Side-chain replacements in a nanobody against an Aha1-like domain

The surface this nanobody covers combines helices, strand residues and neighbouring loops. It offers tryptophan, methionine and leucine side chains for nonpolar contact, interspersed with serines, charged residues and backbone groups available for hydrogen bonding. The target is an Activator of Hsp90 ATPase homologue 1/2-like C-terminal domain-containing protein.

Target sequence: MTDIEIDQFIAREPAAVWRALTEPELLARWWATGDIKPVVGHRFTLDMGSWGQQPCEVLEVEEGRLLSFTFAEGSLDTTITWRLEPEGAGTRLFLRHAGFAADSPALKGMGNGWPALIRRIEPALA

Starting nanobody sequence: QVQLVESGGRLVQTGGSLRLSCAASGDISSIAIMGWFRQAPGKEREFVAAITVDKGGPYYADSVAGRFTISRDNAKNTVALQMNSLKPEDTAIYYCAAKESLLVDGEGEYWGQGTQVTVSS

A model of the two together, with the target as the first chain:
Amino acid sequence: MTDIEIDQFIAREPAAVWRALTEPELLARWWATGDIKPVVGHRFTLDMGSWGQQPCEVLEVEEGRLLSFTFAEGSLDTTITWRLEPEGAGTRLFLRHAGFAADSPALKGMGNGWPALIRRIEPALA
Amino acid sequence: QVQLVESGGRLVQTGGSLRLSCAASGDISSIAIMGWFRQAPGKEREFVAAITVDKGGPYYADSVAGRFTISRDNAKNTVALQMNSLKPEDTAIYYCAAKESLLVDGEGEYWGQGTQVTVSS
Repeated sequence: MTDIEIDQFIAREPAAVWRALTEPELLARWWATGDIKPVVGHRFTLDMGSWGQQPCEVLEVEEGRLLSFTFAEGSLDTTITWRLEPEGAGTRLFLRHAGFAADSPALKGMGNGWPALIRRIEPALA
Repeated sequence: QVQLVESGGRLVQTGGSLRLSCAASGDISSIAIMGWFRQAPGKEREFVAAITVDKGGPYYADSVAGRFTISRDNAKNTVALQMNSLKPEDTAIYYCAAKESLLVDGEGEYWGQGTQVTVSS
């Protein structure tokens, strides 16, 4: 296992979920402060608090549907990919966090952290 | 439960060097990153350096970059901080820390009791 893969239903339309992933003010409500933009090649940092700023670079964008970026360049050296699918009046949000060493402590620790964090998205859009 | 034990803190002269060590024990199977923080008298605890326990590399606070080097020995579950070109402003209690995930501040963190480093003129 080198990847974390999670999917979750969010009772908000895809456009709103996309904004939660791509707009700094909304991102900060559920995850972290950072100057994220859905533009391939955009470099930014995510503020992980006391453990510091983590450098990122946007790799792929399909507006309203897919956002991929590197996470923690120089330390974890992983890639986060968000994909959105409409589901009824809401959204099925898919996460792939890839590039970990196989069955590593980092894979396990980061994998344990994602589910609770993703559940913060829906309330942040209220 | 994770336990962290620091060693190596002592008094050194300005311009000197010192190596700190931190041993991790207990259930470390979910620890993604280890690092060092420090707290000078009357100041808030601040980040010094971190290193992932996997394939990744280290990163440093600007104030210590180029002078301090963090390293790991995964076989022994230890992390070391080599401190060179020490200055009086490096005087602090140095804490080893471990974290399960970089995703959320403050969650899944473990701390050692600290080791005193004093840099004299």

Residues are numbered sequentially along each chain, not by an antibody convention. All structures and outcomes here are computed predictions, not measurements, and real binding may differ. Each trial makes one or more replacements in the incumbent, the best design so far, and is judged against it.

1. A32Y, in CDR1, is predicted to impair binding severely. The binder's Ala32 rests against target Ala106. Tyrosine keeps that contact, reaches target Leu76 and forms a hydrogen bond to target Ser75. However, the binder's Thr52, Asp54 and Tyr59 lose their respective contacts with target Leu76, Ala101 and Gln54, suggesting that the ring makes room for itself at the expense of CDR2.

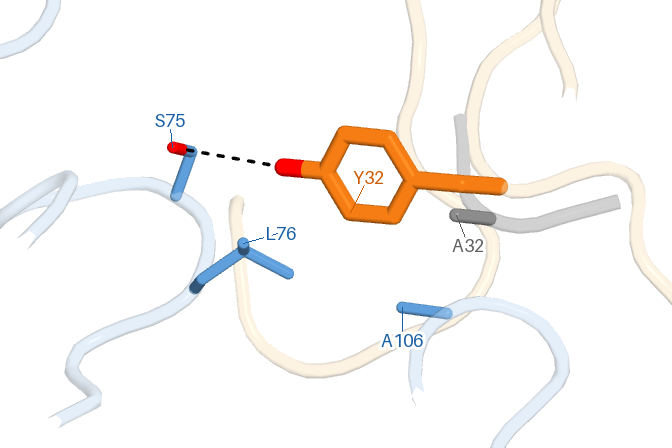
A32Y, with the old side chain in gray, the new one in orange, and target Ser75, Leu76 and Ala106 in blue. Here and below, any dashes link polar atoms that lie close in one sampled model; the text follows the consensus of the predictions, so the two can differ.

2. With G35L, in CDR1, the design ranks far worse. The binder's Gly35 only grazes target Trp51, and the leucine variant cannot be placed reliably on the target. There may be no room for a large side chain here, but there are no new contacts from which to judge.

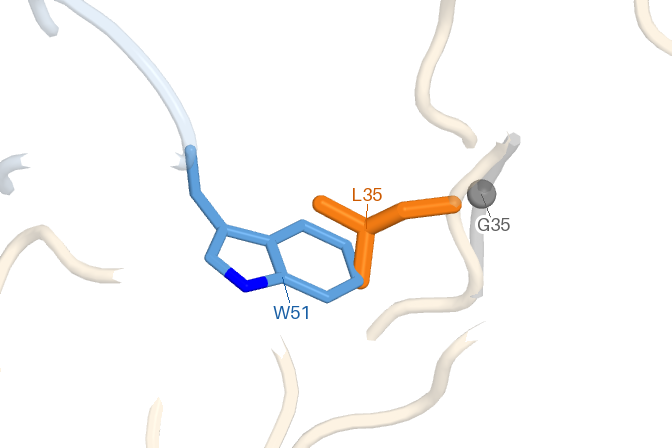
G35L, laid onto the incumbent's pose, beside target Trp51.

3. Y59S, in CDR2, decreases predicted affinity. The binder's Tyr59 forms hydrogen bonds to target Gln54 and the backbone of target Trp51, while lying against target Ser75. Serine makes no lasting contact. It also carries a hydroxyl group, but is presumably too short to deliver it to the same partners.

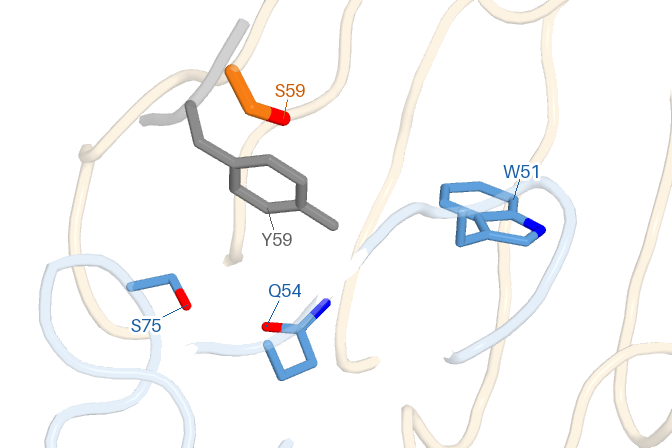
Y59S with target Trp51, Gln54 and Ser75.

4. D54N+Y59I, both in CDR2, is predicted to be deleterious. At binder position 54, asparagine trades the aspartate's hydrogen bond to target Ser104 for bonds to the target backbone at Leu76 and Ala101. The binder's Ile59 still touches target Ser75 but cannot supply tyrosine's hydrogen bonds. That loss echoes trial 3, although either replacement could be responsible.

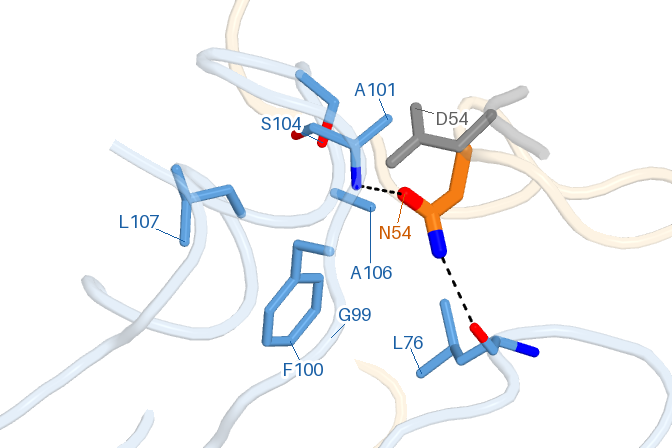
D54N among target residues including Leu76, Phe100, Ala101, Ser104 and Ala106.

5. M34Q, in CDR1, is predicted to improve binding, and the variant becomes the incumbent. Methionine and glutamine both make only marginal contact with target Trp51, so the contacts do not explain the gain. This position usually faces the core of a nanobody, and an indirect effect on the loop is possible.

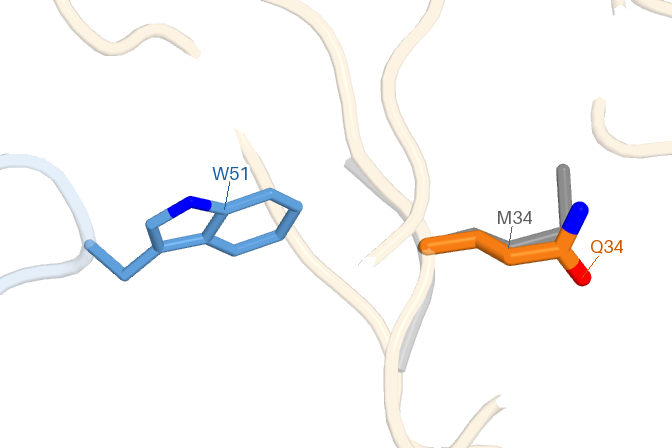
M34Q near target Trp51.

6. For I33K+G57E, predicted affinity decreases sharply. In CDR1, Lys33 lies against target Trp51 as isoleucine did, while in CDR2, Glu57 meets target Gly74 and Ser75 more fully than glycine. The binder's Lys55 gains a salt bridge to target Asp77, but its Ala32 leaves target Met110, and its Thr52 loses both target Leu76 and a hydrogen bond to the target's Ser75 backbone. One or both long, charged side chains may unsettle the neighbouring fit.

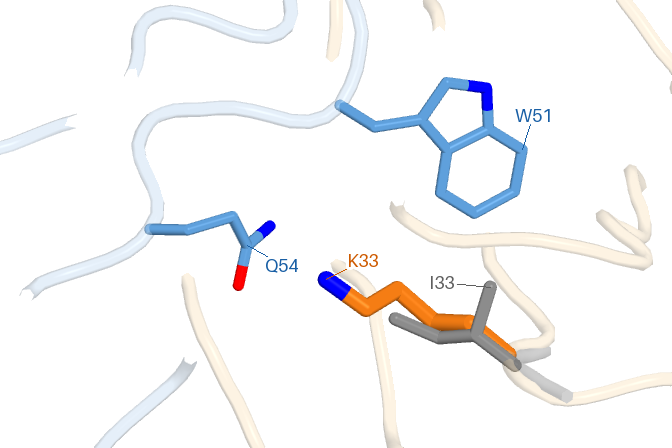
I33K with target Trp51 and Gln54.

7. D54E ranks worse than the incumbent. Like aspartate, the binder's Glu54 forms hydrogen bonds to target Ser104 and the backbone of target Ala101, and it also reaches target Leu76. The binder's Gly56 and Gly57 gain backbone hydrogen bonds, while its Lys55 loses the bond to the backbone of target Leu76. Since the charge is unchanged, the extra methylene group probably shifts the loop into a less favorable arrangement.

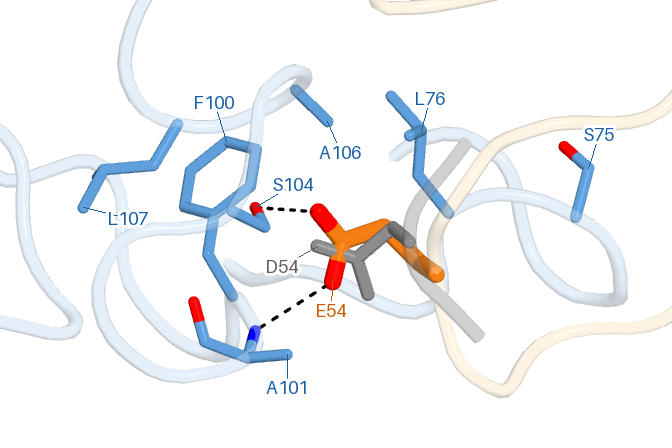
D54E with nearby target residues, including Leu76, Phe100, Ala101 and Ser104.

8. K99L+S101M, in CDR3, is predicted to be highly damaging. The binder's Leu99 retains lysine's contact with target Trp51, and its Met101 keeps target Met110 while adding target Gly113. Elsewhere, binder Ala32 loses target Met110, and binder Asp54 loses its hold on target Ala101. The more hydrophobic pair seems to disturb the other loops, though the two effects cannot be separated.

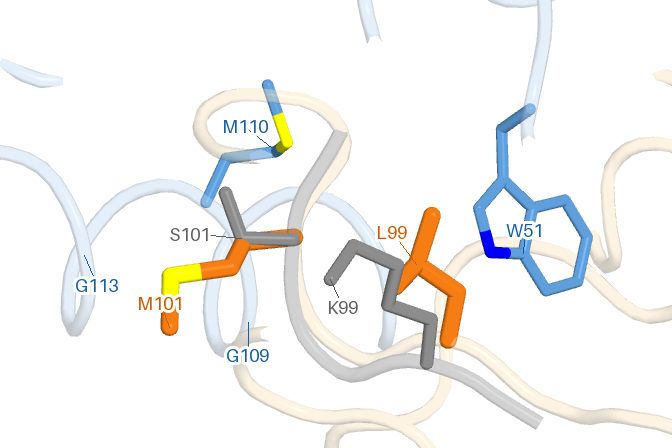
K99L+S101M with target Trp51, Gly109, Met110 and Gly113.

9. K55R, in CDR2, is predicted to impair binding. The binder's Lys55 donates hydrogen bonds to the target backbone at Leu76 and Gly99, whereas arginine keeps only the bond to Gly99. The binder's adjacent glycines gain backbone hydrogen bonds, but its Asp54 fits less closely against target Ser104. Lysine's compact amino group may sit between the carbonyls better than a broad, flat guanidinium group.

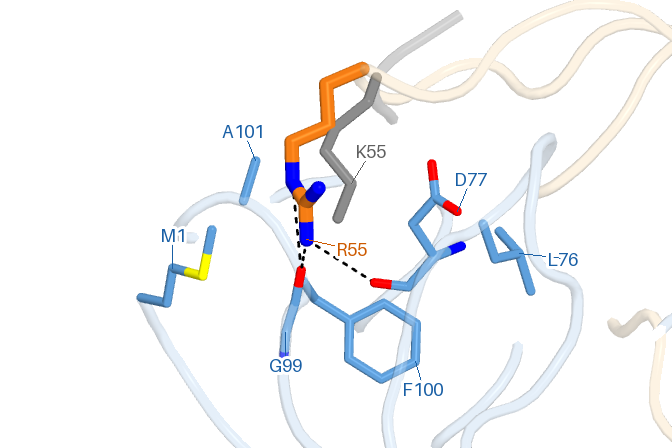
K55R beside target residues including Leu76, Asp77 and Gly99.

10. A32F brings a large decrease in predicted affinity. In the incumbent, Ala32 touches target Ala106 and Met110, and phenylalanine exchanges the latter for target Leu76. The binder's Thr52 loses that same leucine, and hydrogen bonds from binder Thr52 and Asp54 to the target backbone disappear. The resemblance to trial 1 points to the bulk of the ring as the likely problem, with or without a hydroxyl group.

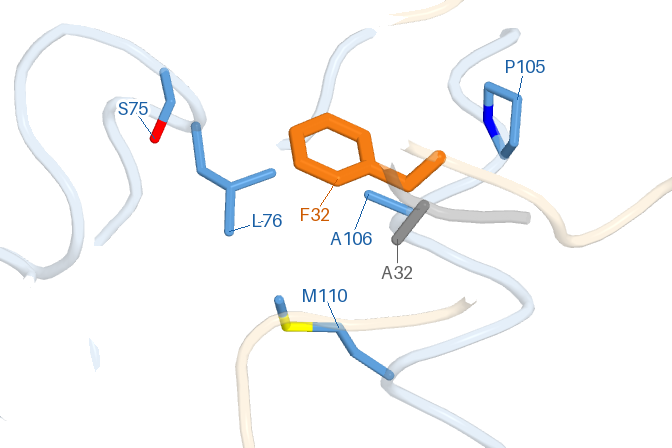
A32F with target Ser75, Leu76, Pro105, Ala106 and Met110.

11. A32F+Q34T ranks far worse. The binder's Phe32 again contacts target Leu76 in place of Met110, and its Thr34 remains as peripheral to target Trp51 as glutamine was. Binder Ala50 loses target Trp51, and binder Thr52 loses target Ser75. Trial 10 shows that A32F alone suffices for a large predicted penalty. Threonine does not rescue it, and its own effect is unknown.

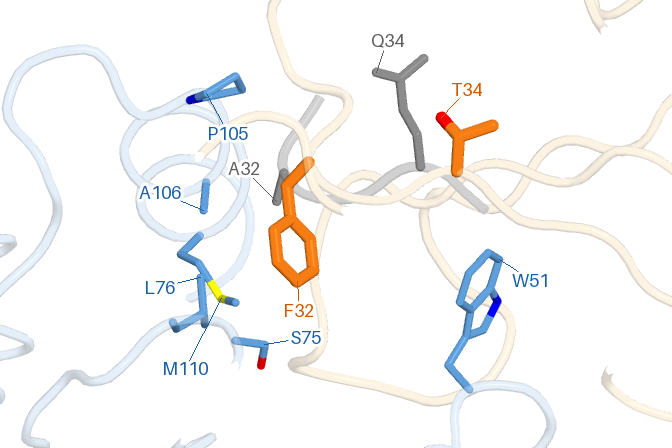
A32F+Q34T with target residues including Trp51, Ser75, Leu76, Ala106 and Met110.

12. D105N, in CDR3, is predicted to be neutral, and the incumbent is kept. The binder's Asp105 lies against target Gly49 and forms a hydrogen bond to target Ser50, while asparagine merely brushes target Met48 and Gly49. The bond appears to contribute little overall, perhaps because water can satisfy the same groups.

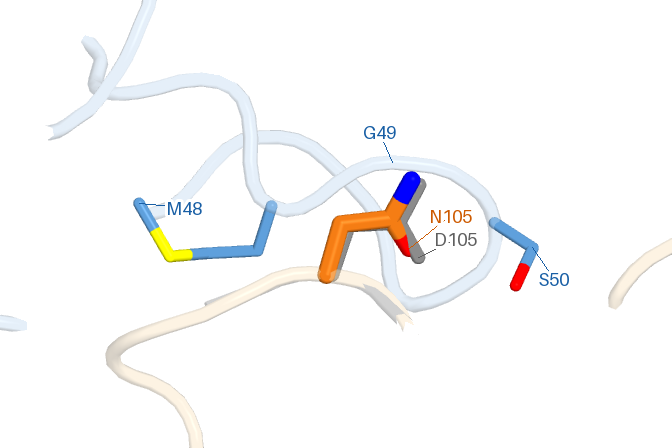
D105N with target Met48, Gly49 and Ser50.

13. With V53L, in CDR2, predicted affinity increases, and the replacement joins M34Q in the incumbent. Both valine and leucine touch target Pro105, and both form a main-chain hydrogen bond with the backbone of target Ala106. The partners are unchanged, so the reason is uncertain, but the longer nonpolar side chain may fit the proline ring more snugly.

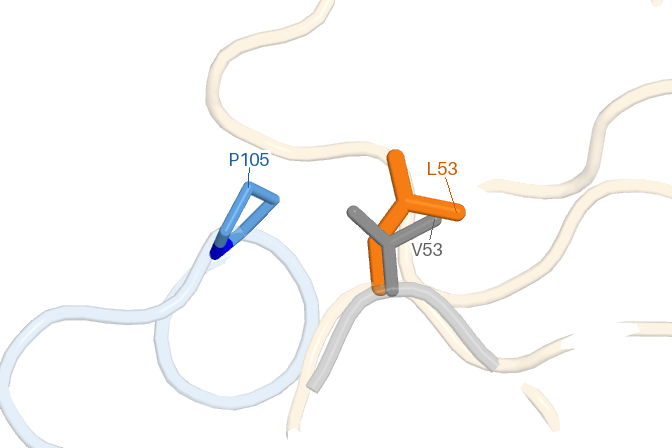
V53L beside target Pro105.

14. V104S, in CDR3, is predicted to be tolerated, ranking about level with the incumbent, and is not carried forward. The binder's Val104 makes only glancing contact with target Leu117 and Arg120, as serine does with target Met48 and Leu117. Such a loosely engaged position apparently has little need of a hydrophobic side chain.

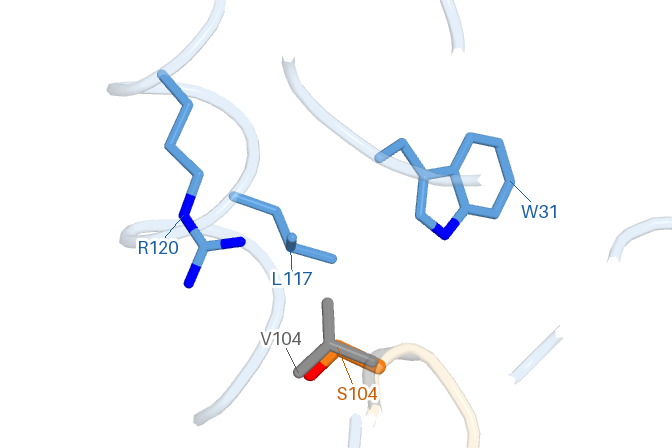
V104S with target Trp31, Leu117 and Arg120.

15. K99W is predicted to be strongly deleterious. The binder's Lys99 lies alongside target Trp51, but with tryptophan no dependable arrangement of the complex emerges. A rigid indole may not fit where a slender, flexible lysine does, although there are no new contacts to confirm this.

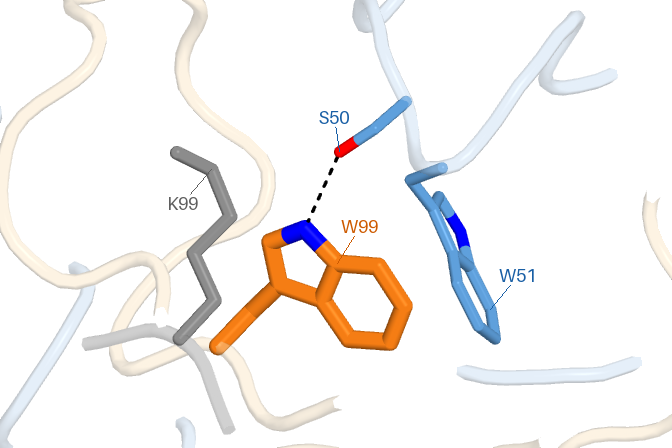
K99W with target Ser50 and Trp51.

16. L103Y, in CDR3, is predicted to impair binding greatly. The binder's Leu103 nestles among target Trp31, Met110, Gly113 and Trp114, with a hydrogen bond from its backbone to that Trp31. Tyrosine keeps these neighbours, adds target Leu117 and bonds to the target backbone at Met110 and Trp114. Yet the original hydrogen bond is lost, as are the contacts of binder Asp54 with target Ala106 and binder Leu102 with target Gln54. The pocket seems to accept the larger ring only by shifting the binder.

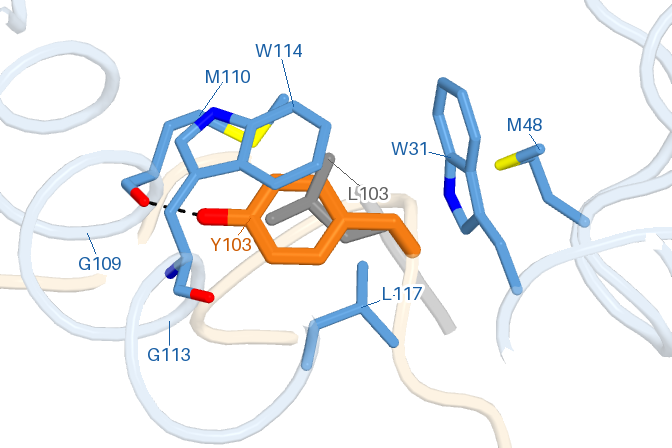
L103Y among target residues including Trp31, Met110, Gly113, Trp114 and Leu117.

17. P58A+S101D is predicted to be advantageous, and both replacements enter the incumbent. In CDR2, Ala58 only skims target Gly74, as proline did. In CDR3, Asp101 preserves serine's contact with target Met110. The binder's Thr52 loses a hydrogen bond to the backbone of target Ser75, so the contacts do not account for the gain. Altered loop geometry might, but neither replacement can be credited alone.

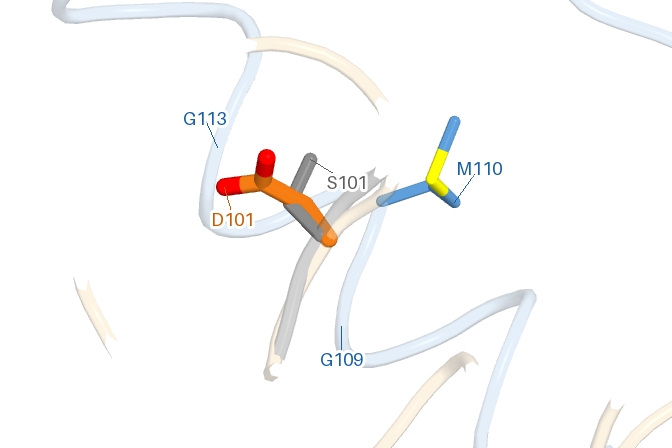
S101D with target Gly109, Met110 and Gly113.

18. Y59L+D105F ranks worse. The binder's Leu59 stays against target Ser75 but lacks tyrosine's hydrogen bonds to target Trp51 and Gln54. Its Phe105 meets target Met48 and Gly49 while giving up aspartate's bonds to target Ser50. Binder Thr52 regains its bond to the target backbone, but framework Phe47 loses target Trp51. Trials 3 and 12 make position 59 the likelier source of the penalty, without isolating it.

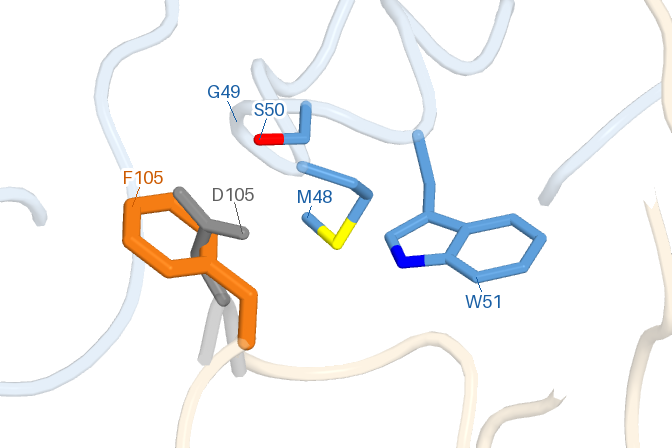
D105F with target Met48, Gly49, Ser50 and Trp51.

The best design overall is the incumbent from trial 17, carrying M34Q+V53L+P58A+S101D. It ranks far better than the starting nanobody, and its interface is predicted with confidence.

Final nanobody sequence: QVQLVESGGRLVQTGGSLRLSCAASGDISSIAIQGWFRQAPGKEREFVAAITLDKGGAYYADSVAGRFTISRDNAKNTVALQMNSLKPEDTAIYYCAAKEDLLVDGEGEYWGQGTQVTVSS

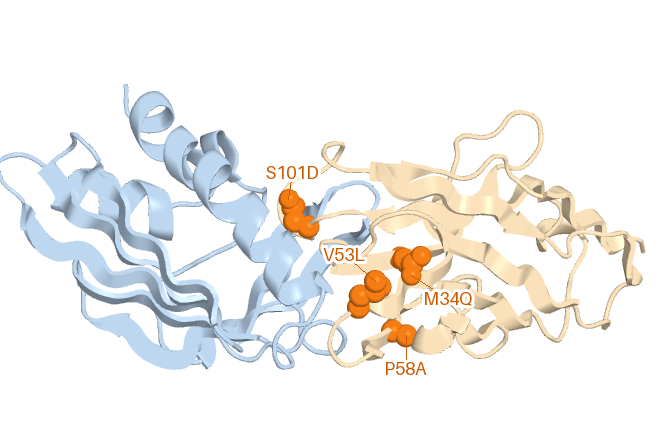
The whole final complex, with the target in pale blue, the binder in pale orange and the side chains that differ from the start as orange spheres.

The predictions favor a binder that surrounds target Trp51 and fills the nonpolar surface nearby. The binder's Ile33, Phe37, Phe47, Ala50, Ala97 and Lys99 enclose that tryptophan, and its Glu109 adds a hydrogen bond. In CDR3, Leu102 lies against target Leu76 and Met110, while Leu103 occupies the pocket beside target Trp31 and Trp114, where leucine is much preferred to tyrosine.

In CDR2, the favored polar side chains have just the reach their hydrogen bonds require: aspartate at 54, lysine at 55 and tyrosine at 59. Leucine is preferred to valine at binder position 53, against target Pro105. Also favored in the binder, for less evident reasons, are Gln34 and the pairing of Ala58 with Asp101, while position 104 tolerates serine and position 105 asparagine.

The predictions argue against aromatic rings at binder position 32, leucine in place of its Gly35, tryptophan in place of its Lys99, and even charge-preserving replacements at its positions 54 and 55. On this surface they favor side chains that fit the available space over larger ones that gain contacts at their neighbours' expense.